The target is the cellobiose-specific IIA component of the Spiroplasma phosphotransferase system (PTS), a bacterial sugar uptake system. The binder is a nanobody of 123 residues.

Target sequence: MNKEKLEEISMGLISNSGMAKSSAMMAIQAAKEKKWSEADQLIKEAQESLATAGQIHMEVIAEEAKGNPINFSPLYMHSEDQMITAQLAVEMAVEIIYLHKNK

Starting nanobody: QVQLQESGGGLVQAGGSLRLSCAASGQTSRIYYMGWFRQAPGKEREFVALISRRGAYTYYADSVQGRFTISRDNAETTVYLQMNSLKPEDTAVYYCAATRSPRGLFQSDGAYWGQGTQVTVSS

This is the structural model for those sequences.
């Protein structure tokens, strides 16, 4: 995998992870305002952004599985961390919304 | 630890189909990726197909794209490989593999491997 392709992948991971985090935060705000349908839709959008990030990520996983691991890349490592933290943020948002719905 | 057990291999005529299964047991909650690899006699083990645990995202080697389908049972940690339109060059020992790393790392010592199941495709 060449350097330009890995940078494109990394930016795709960062962008989609950022969108997922943003949607999750907006879902929490909607739940605070008791806009349950809006909160649920925003969680769905966050999950779709994570799914897009996951699909982009699979290309790197598959290349490693083929015996073509990437060279050291702090940008790529950052992008993976952003994706993982976004997944955690969405999982937490789901729990926070649950708590708001049941108080 | 994770244990993997393949099944479903056998002898089939060219153009035929087989379905392989891989059952994962042990600490399966930490599996991030599962995949299929194969090794023909005298060749290095090669990647066949990959599936993400929760996202149901798949990736295929070019040589099997459109003919093989990887899937999983959502209620179990079982992964399947549906192999259609089989060719003699698909003859190999097929291995199931799993990783507990979000980075994949199938080529590292941290990957778990099954014992393999033989697939033989006759002309």
């Amino acid at each position: 995998m060449n350097k330009e392709k890995l940078e494109e992948i990394s930016m795709g991971l960062i962008s989609n992870s950022g969108m997922a985090k943003s949607s999750a935060m907006m879902a929490i705000q909607a739940a605070k305002e008791k806009k349950w349908s809006e909160a649920d839709q925003l969680i769905k959008e966050a999950q779709e952004s994570l799914a897009t990030a996951g699909q982009i990520h699979m290309e790197v996983i598959a290349e490693e599985a083929k015996g073509n691991p990437i060279n050291f890349s702090p940008l790529y490592m950052h992008s993976e961390d952003q994706m993982i933290t976004a997944q955690l943020a969405v999982e937490m948002a789901v729990e926070i919304i649950y708590l708001h719905k049941n108080k | 630890q994770v244990q993997l057990q393949e099944s479903g291999g056998g002898l089939v005529q060219a153009g035929g189909s087989l379905r392989l299964s891989c059952a994962a047991s042990g600490q399966t909650s930490r599996i991030y990726y599962m995949g299929w690899f194969r090794q023909a006699p005298g060749k290095e083990r090669e990647f066949v197909a990959l599936i993400s645990r929760r996202g149901a995202y798949t990736y295929y080697a070019d040589s099997v794209q459109g003919r093989f389908t990887i899937s999983r049972d959502n209620a179990e940690t079982t992964v399947y490989l549906q192999m259609n339109s089989l060719k003699p060059e698909d003859t190999a020992v097929y291995y199931c593999a799993a990783t507990r790393s979000p980075r994949g790392l199938f080529q590292s010592d941290g990957a778990y491997w099954g014992q393999g199941t033989q697939v033989t495709v006759s002309s």

Residues are numbered sequentially along each chain, not by an antibody scheme. The target site is almost entirely helical, with nonpolar M58, I61, A62, A65 and I84 among polar H57, E64, E80 and Q87. All structures and binding changes here are computed predictions, unconfirmed by measurement. Each set of mutations is made in the best design so far, initially the starting nanobody.

## Design 1

Is it correct to say that the G55E, Y57L variant outperforms the starting nanobody in binding the target?

Yes, it is predicted to outperform it, and both CDR2 mutations carry forward. Binder Y57 rests on target A51 and M58, while the smaller leucine covers G54 and M58, perhaps fitting this helix more snugly. Binder E55 grazes target Q87, where glycine has no steady contact. Neither mutation can be credited alone.

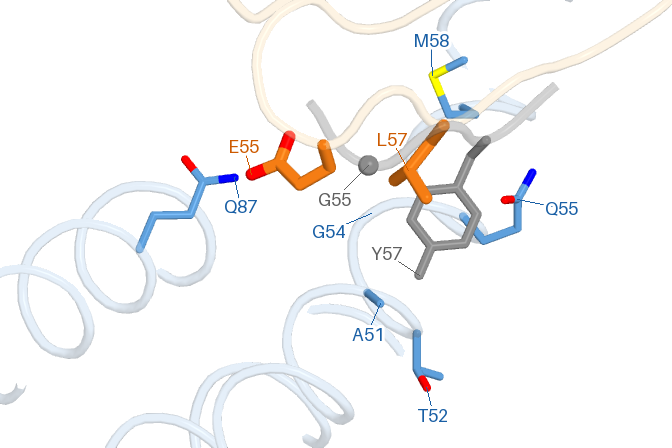
Y57L and G55E near target A51, G54, M58 and Q87, with old side chains gray, new ones orange and target residues blue. In every panel, a dashed line is a polar contact in that particular model; the text goes by what most predictions agree on, which may be fewer bonds.

## Design 2

Is T58V with G104A an upgrade?

No, it is a large predicted downgrade, with no reliable binding pose. Beforehand, the backbone of binder T58 in CDR2 hydrogen-bonds to target Q55, and G104 in CDR3 brushes target I61 and E64. The loop may need glycine's small size or flexibility.

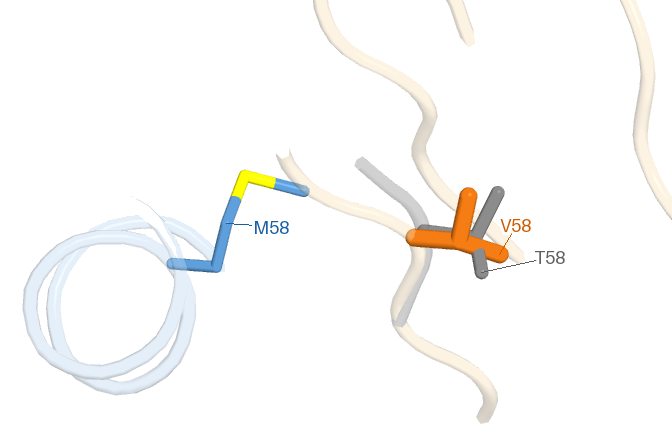
T58V near target M58, with the variant laid onto the earlier pose.

## Design 3

Does binding rise after P102L and Q107R?

No, predicted binding falls, and the pose shifts. In CDR3, leucine replaces proline's light contacts with packing against target G54, H57, M58 and I61. Arginine, however, loses glutamine's hold on target E64, A65 and G67, and binder Y33 and F37 lose packing. New contacts elsewhere apparently do not compensate.

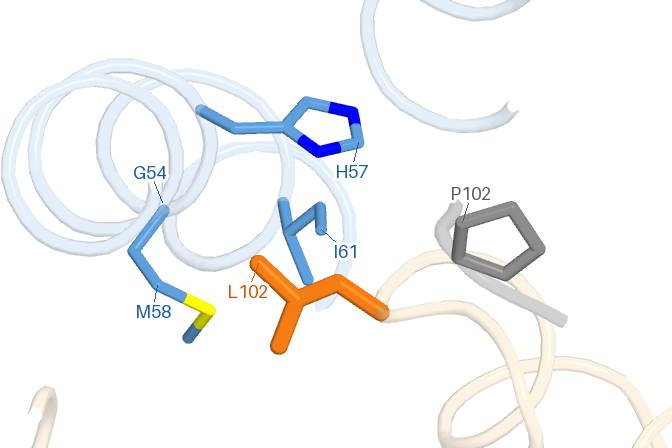
P102L near target G54, H57, M58 and I61, with the old binder laid onto the new pose.

## Design 4

Does the L50V, Y59F, P102L, F106G variant outperform the best design so far?

No, it is predicted to underperform by a wide margin. Binder L102 settles against target H57, E80 and I84, but V50 in CDR2 no longer reaches target I61 and A62, and binder F59 loses target E59. Glycine in CDR3 gives up phenylalanine's packing on target A65 and its backbone bond to E64. The smaller side chains probably leave the nonpolar patch poorly covered.

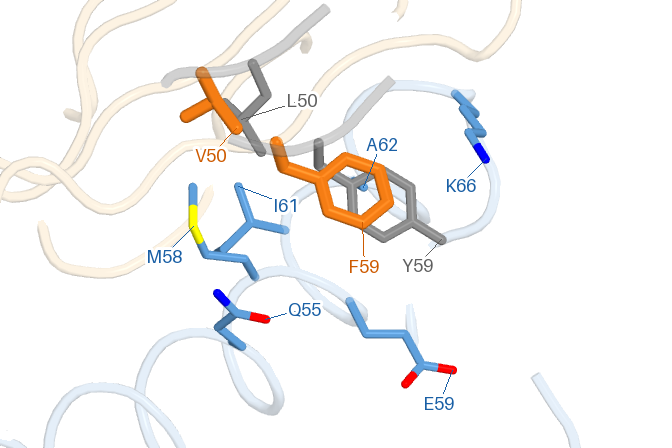
Y59F and L50V near target M58, E59, I61 and A62.

## Design 5

Is L50Y with F106T an upgrade?

No, it is a steep computed downgrade, and the binder cannot be placed with confidence. Tyrosine may crowd the spot where leucine meets target M58, I61 and A62, while threonine may cover target A65 less well than phenylalanine.

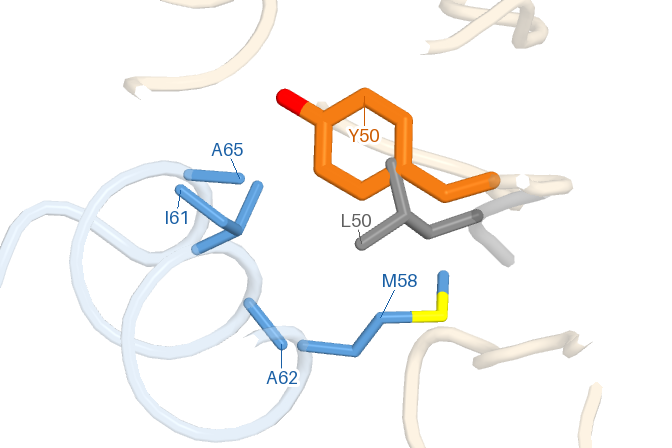
L50Y near target M58, I61, A62 and A65.

## Design 6

Does binding rise after T58W, R103T, L105D and S108T?

No, it is expected to fall. In CDR3, R103T removes a salt bridge to target E80, and L105D puts a negative charge beside target E64 in place of leucine's packing. Both seem ill suited to this acidic surface. Binder positions 58 and 108 keep their contacts.

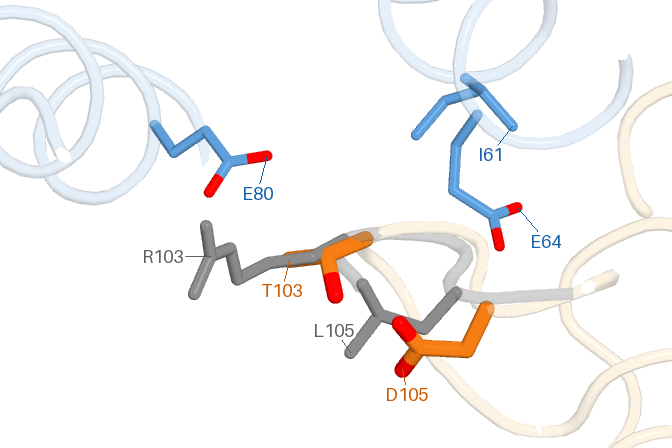
R103T and L105D near target I61, E64 and E80.

## Design 7

Does the Y33F, L50F, L57E, L105I variant outperform the best design so far?

No, it is predicted to do far worse, and no dependable pose emerges. Y33F in CDR1 removes the hydroxyl that likely bonds to target H57, and L57E brings charge to a nonpolar contact with target G54 and M58. Either could hurt, as could the reshaping of binder positions 50 and 105.

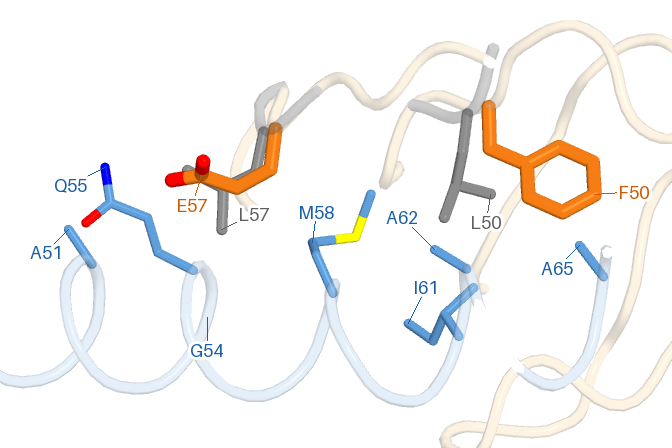
L50F and L57E near target G54, M58, I61 and A62.

## Design 8

Is R103L with G104L an upgrade?

No, it is a major modelled downgrade that leaves the pose uncertain. Leucine cannot reproduce the salt bridge from binder R103 to target E80. As in design 2, replacing binder G104 may also strain the loop beside target I61 and E64, though neither design isolates that change.

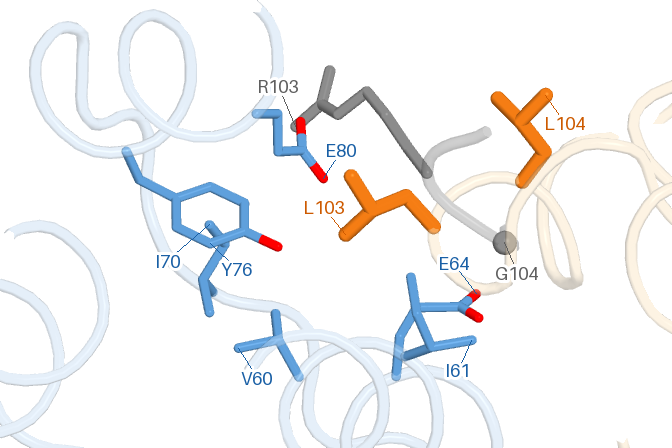
R103L and G104L near target I61, E64 and E80, with the variant laid onto the earlier pose.

## Design 9

Does binding rise after Y59F and L105I?

No, computed binding falls. Phenylalanine preserves tyrosine's contacts with target M58, E59 and A62, but isoleucine loses leucine's packing and backbone hydrogen bond to target E64. Branching next to the backbone may disturb CDR3, outweighing a new bond from binder E55 to target Q87.

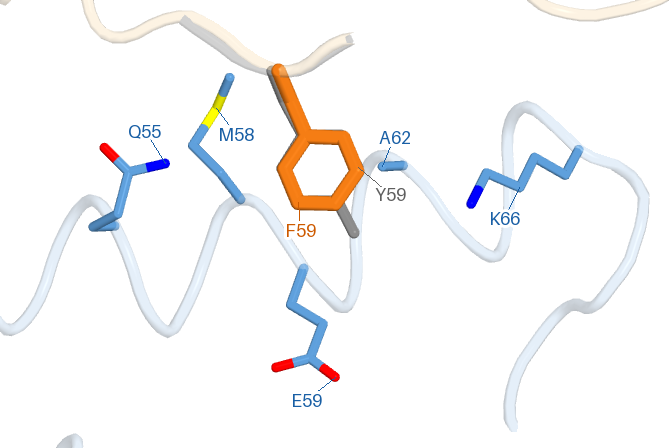
Y59F near target M58, E59 and A62.

## Design 10

Does the S52F, F106Y variant outperform the best design so far?

No, it is predicted to fall far behind, with no trustworthy pose. Binder S52 in CDR2 sits against target M58, where a ring may not fit. F106Y adds a hydroxyl to a ring that rests on nonpolar target A65, another possible cost.

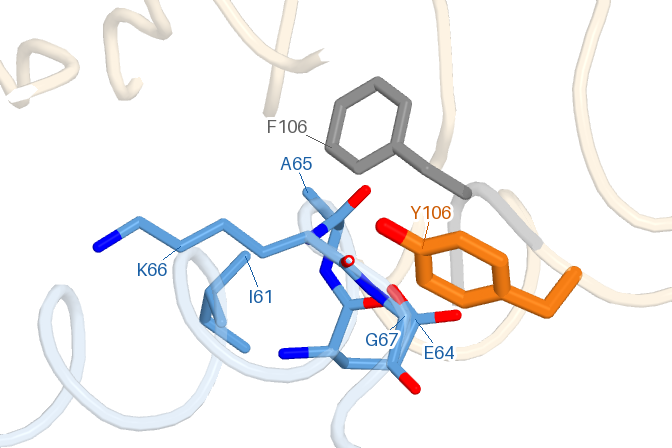
F106Y near target I61, E64 and A65, with the variant laid onto the earlier pose.

## Design 11

Is Y59K with L105H an upgrade?

No, it is a predicted downgrade. Lysine keeps tyrosine's contacts with target M58 and A62 but loses E59, despite their opposite charges. Histidine retains the backbone bond to target E64 without leucine's packing. Thinner packing at both positions plausibly explains the decline.

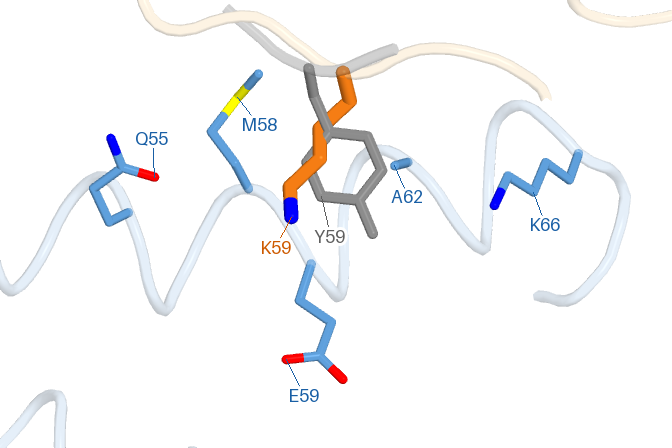
Y59K near target M58, E59 and A62.

## Design 12

Does binding rise after L50F and F106W?

No, modelled binding falls. Binder F50 meets target M58, I61 and A62 just as leucine does, and tryptophan adds packing on target E64, although framework F47 loses target A62. These contacts do not clearly explain the result.

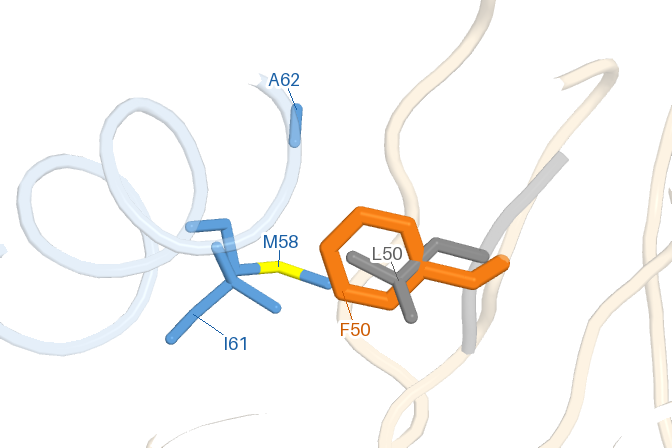
L50F near target M58, I61 and A62.

## Design 13

Does the Y33R, I51V, R54K, R103L variant outperform the best design so far?

No, it is expected to underperform. Y33R keeps contact with target I61 but loses H57 and M58. R54K in CDR2 drops a salt bridge to target E91, and R103L trades the bridge to target E80 for packing on E80 and I84. I51V changes little. The lost polar bonds may outweigh the gains.

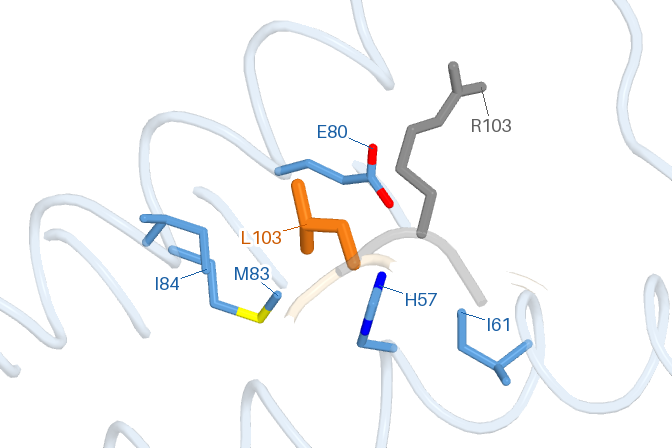
R103L near target E80 and I84.

## Design 14

Is L105R with Q107G an upgrade?

No, it is more of a predicted sidegrade, and neither mutation is kept. Both positions lose their packing and backbone bonds to target E64, and the new arginine only skims target E64 and E80. Binder R103 gains a salt bridge to target D81 and binder F106 reaches target I61, which may offset the losses.

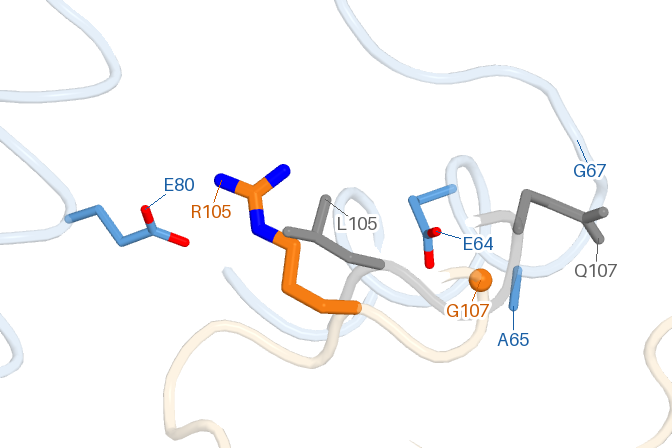
Q107G and L105R near target E64, A65, G67 and E80.

## Design 15

Does binding rise after L105E and F106W?

No, it is predicted to fall. Tryptophan adds contacts with target I61 and E64, but glutamate loses leucine's packing on E64, and binder Q107 loosens its hold on target E64 and A65. As in design 6, an acid at binder position 105 probably suits this acidic surface poorly.

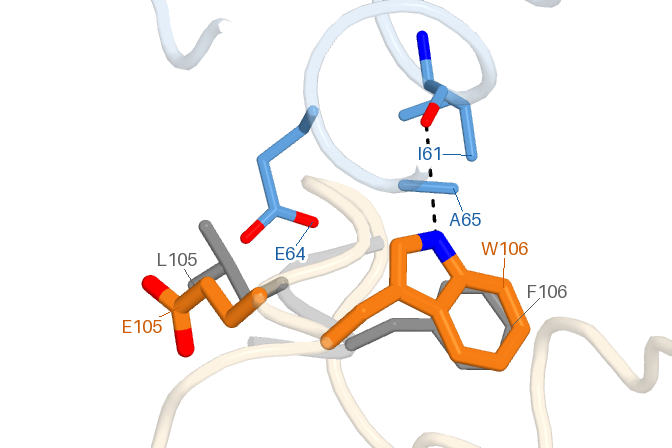
F106W and L105E near target I61, E64 and A65.

## Design 16

Does the A56G, T99V, P102I, L105R variant outperform the best design so far?

Yes, it is predicted to outperform it, and all four mutations carry forward. Where proline only brushes the surface, binder I102 lies against target H57, E80, M83 and I84, and its backbone bonds to H57. Binder R105 gives up leucine's backbone bond to target E64, but lies along I61 and E64 and forms a salt bridge with E80. Binder positions 56 and 99 make no steady contact before or after.

Arginine's long stem and positive tip appear to suit this mixed nonpolar and acidic surface. It forms no such bridge in design 14, so its value likely depends on its neighbors.

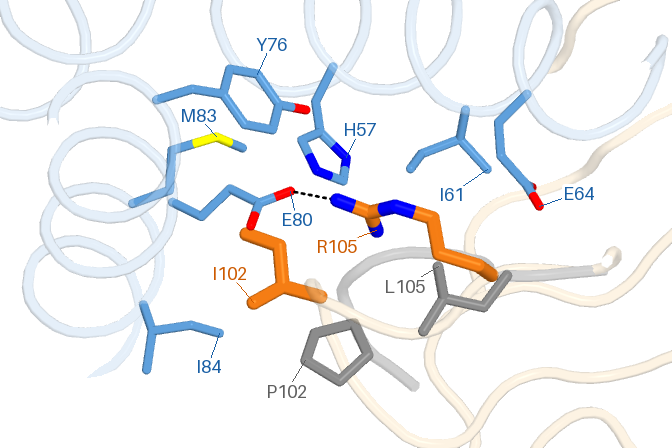
P102I and L105R near target H57, I61, E64, E80, M83 and I84.

## Design 17

Is Y33F with R105P an upgrade?

No, it is a computed downgrade. Phenylalanine keeps tyrosine's packing but loses the hydrogen bond to target H57. Proline gives up arginine's packing and its bridge to target E80, merely grazing E64. Either loss could account for the decline.

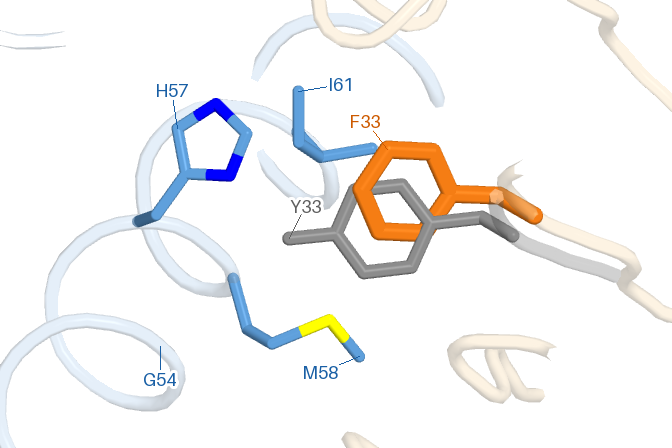
Y33F near target H57, M58 and I61.

## Design 18

Does binding rise after Y32F and R100L?

Yes, predicted binding rises, and both mutations are kept. In CDR1, phenylalanine stays on target I84 without tyrosine's bond to Q87, while CDR3 position 100 has no steady contact either way. The benefit may be indirect, since binder Y33, L50 and R54 gain contacts with target M58, A62 and Q47, respectively.

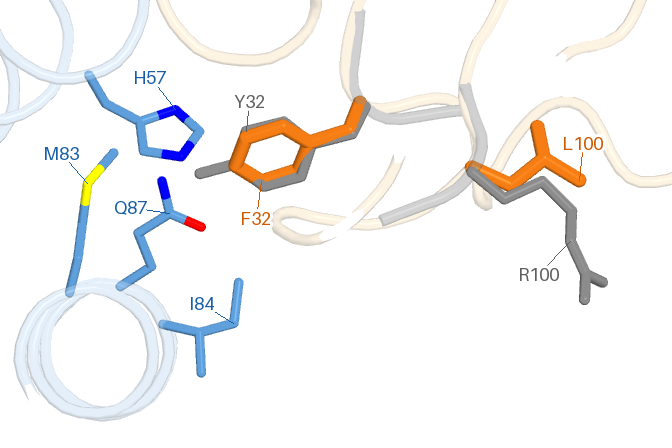
Y32F and R100L near target I84 and Q87.

## Design 19

Does the F32M, Y59D variant outperform the best design so far?

No, it is predicted to underperform. Methionine scarcely reaches target I84, on which phenylalanine rests. Aspartate gains a salt bridge to target K66 but loses tyrosine's packing on M58 and E59. The new charge pair apparently cannot make up for the two rings.

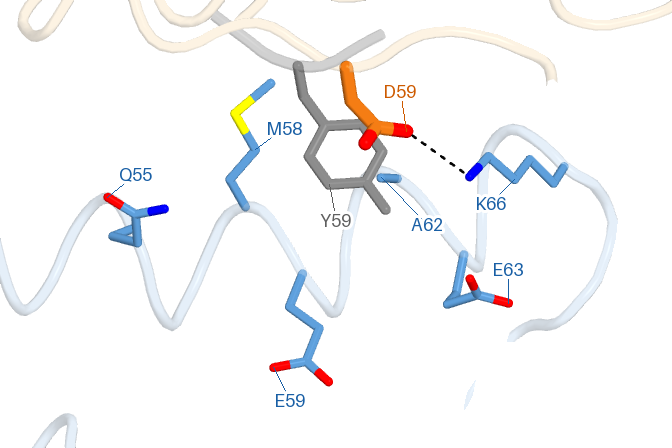
Y59D near target M58, E59, A62 and K66.

## What this target wants

Design 18 is the best overall and is predicted to bind far better than the starting nanobody, with a confidently modelled interface. It carries Y32F, G55E, A56G, Y57L, T99V, R100L, P102I and L105R.

Final sequence: QVQLQESGGGLVQAGGSLRLSCAASGQTSRIFYMGWFRQAPGKEREFVALISRREGLTYYADSVQGRFTISRDNAETTVYLQMNSLKPEDTAVYYCAAVLSIRGRFQSDGAYWGQGTQVTVSS

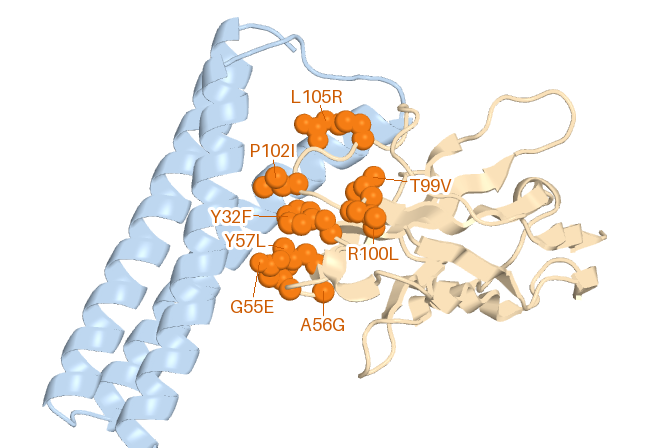
The final complex, with the target pale blue, the binder pale orange and side chains that differ from the start as orange spheres.

Every design combines mutations, so preferences at single positions are inferences. The predictions favor nonpolar cover for the target helix from A51 to K66, supplied by binder leucines at 50 and 57, tyrosine at 59, and framework F37 and F47. Binder Y33 adds both a ring for target M58 and I61 and a hydrogen bond to H57.

Toward target M83 and I84, they favor isoleucine at binder position 102 and phenylalanine at 32. The target's acids are best met by arginines, with binder R54, R103 and R105 pairing with target E91, D81 and E80, respectively. The backbones of binder F106 and Q107 hold target E64.

The predictions argue against acids at binder position 105, larger or smaller replacements for L50, added bulk at S52 or G104, and replacement of Y33, Y59, R103 or F106. A new contact often fails to pay for the established ones it displaces.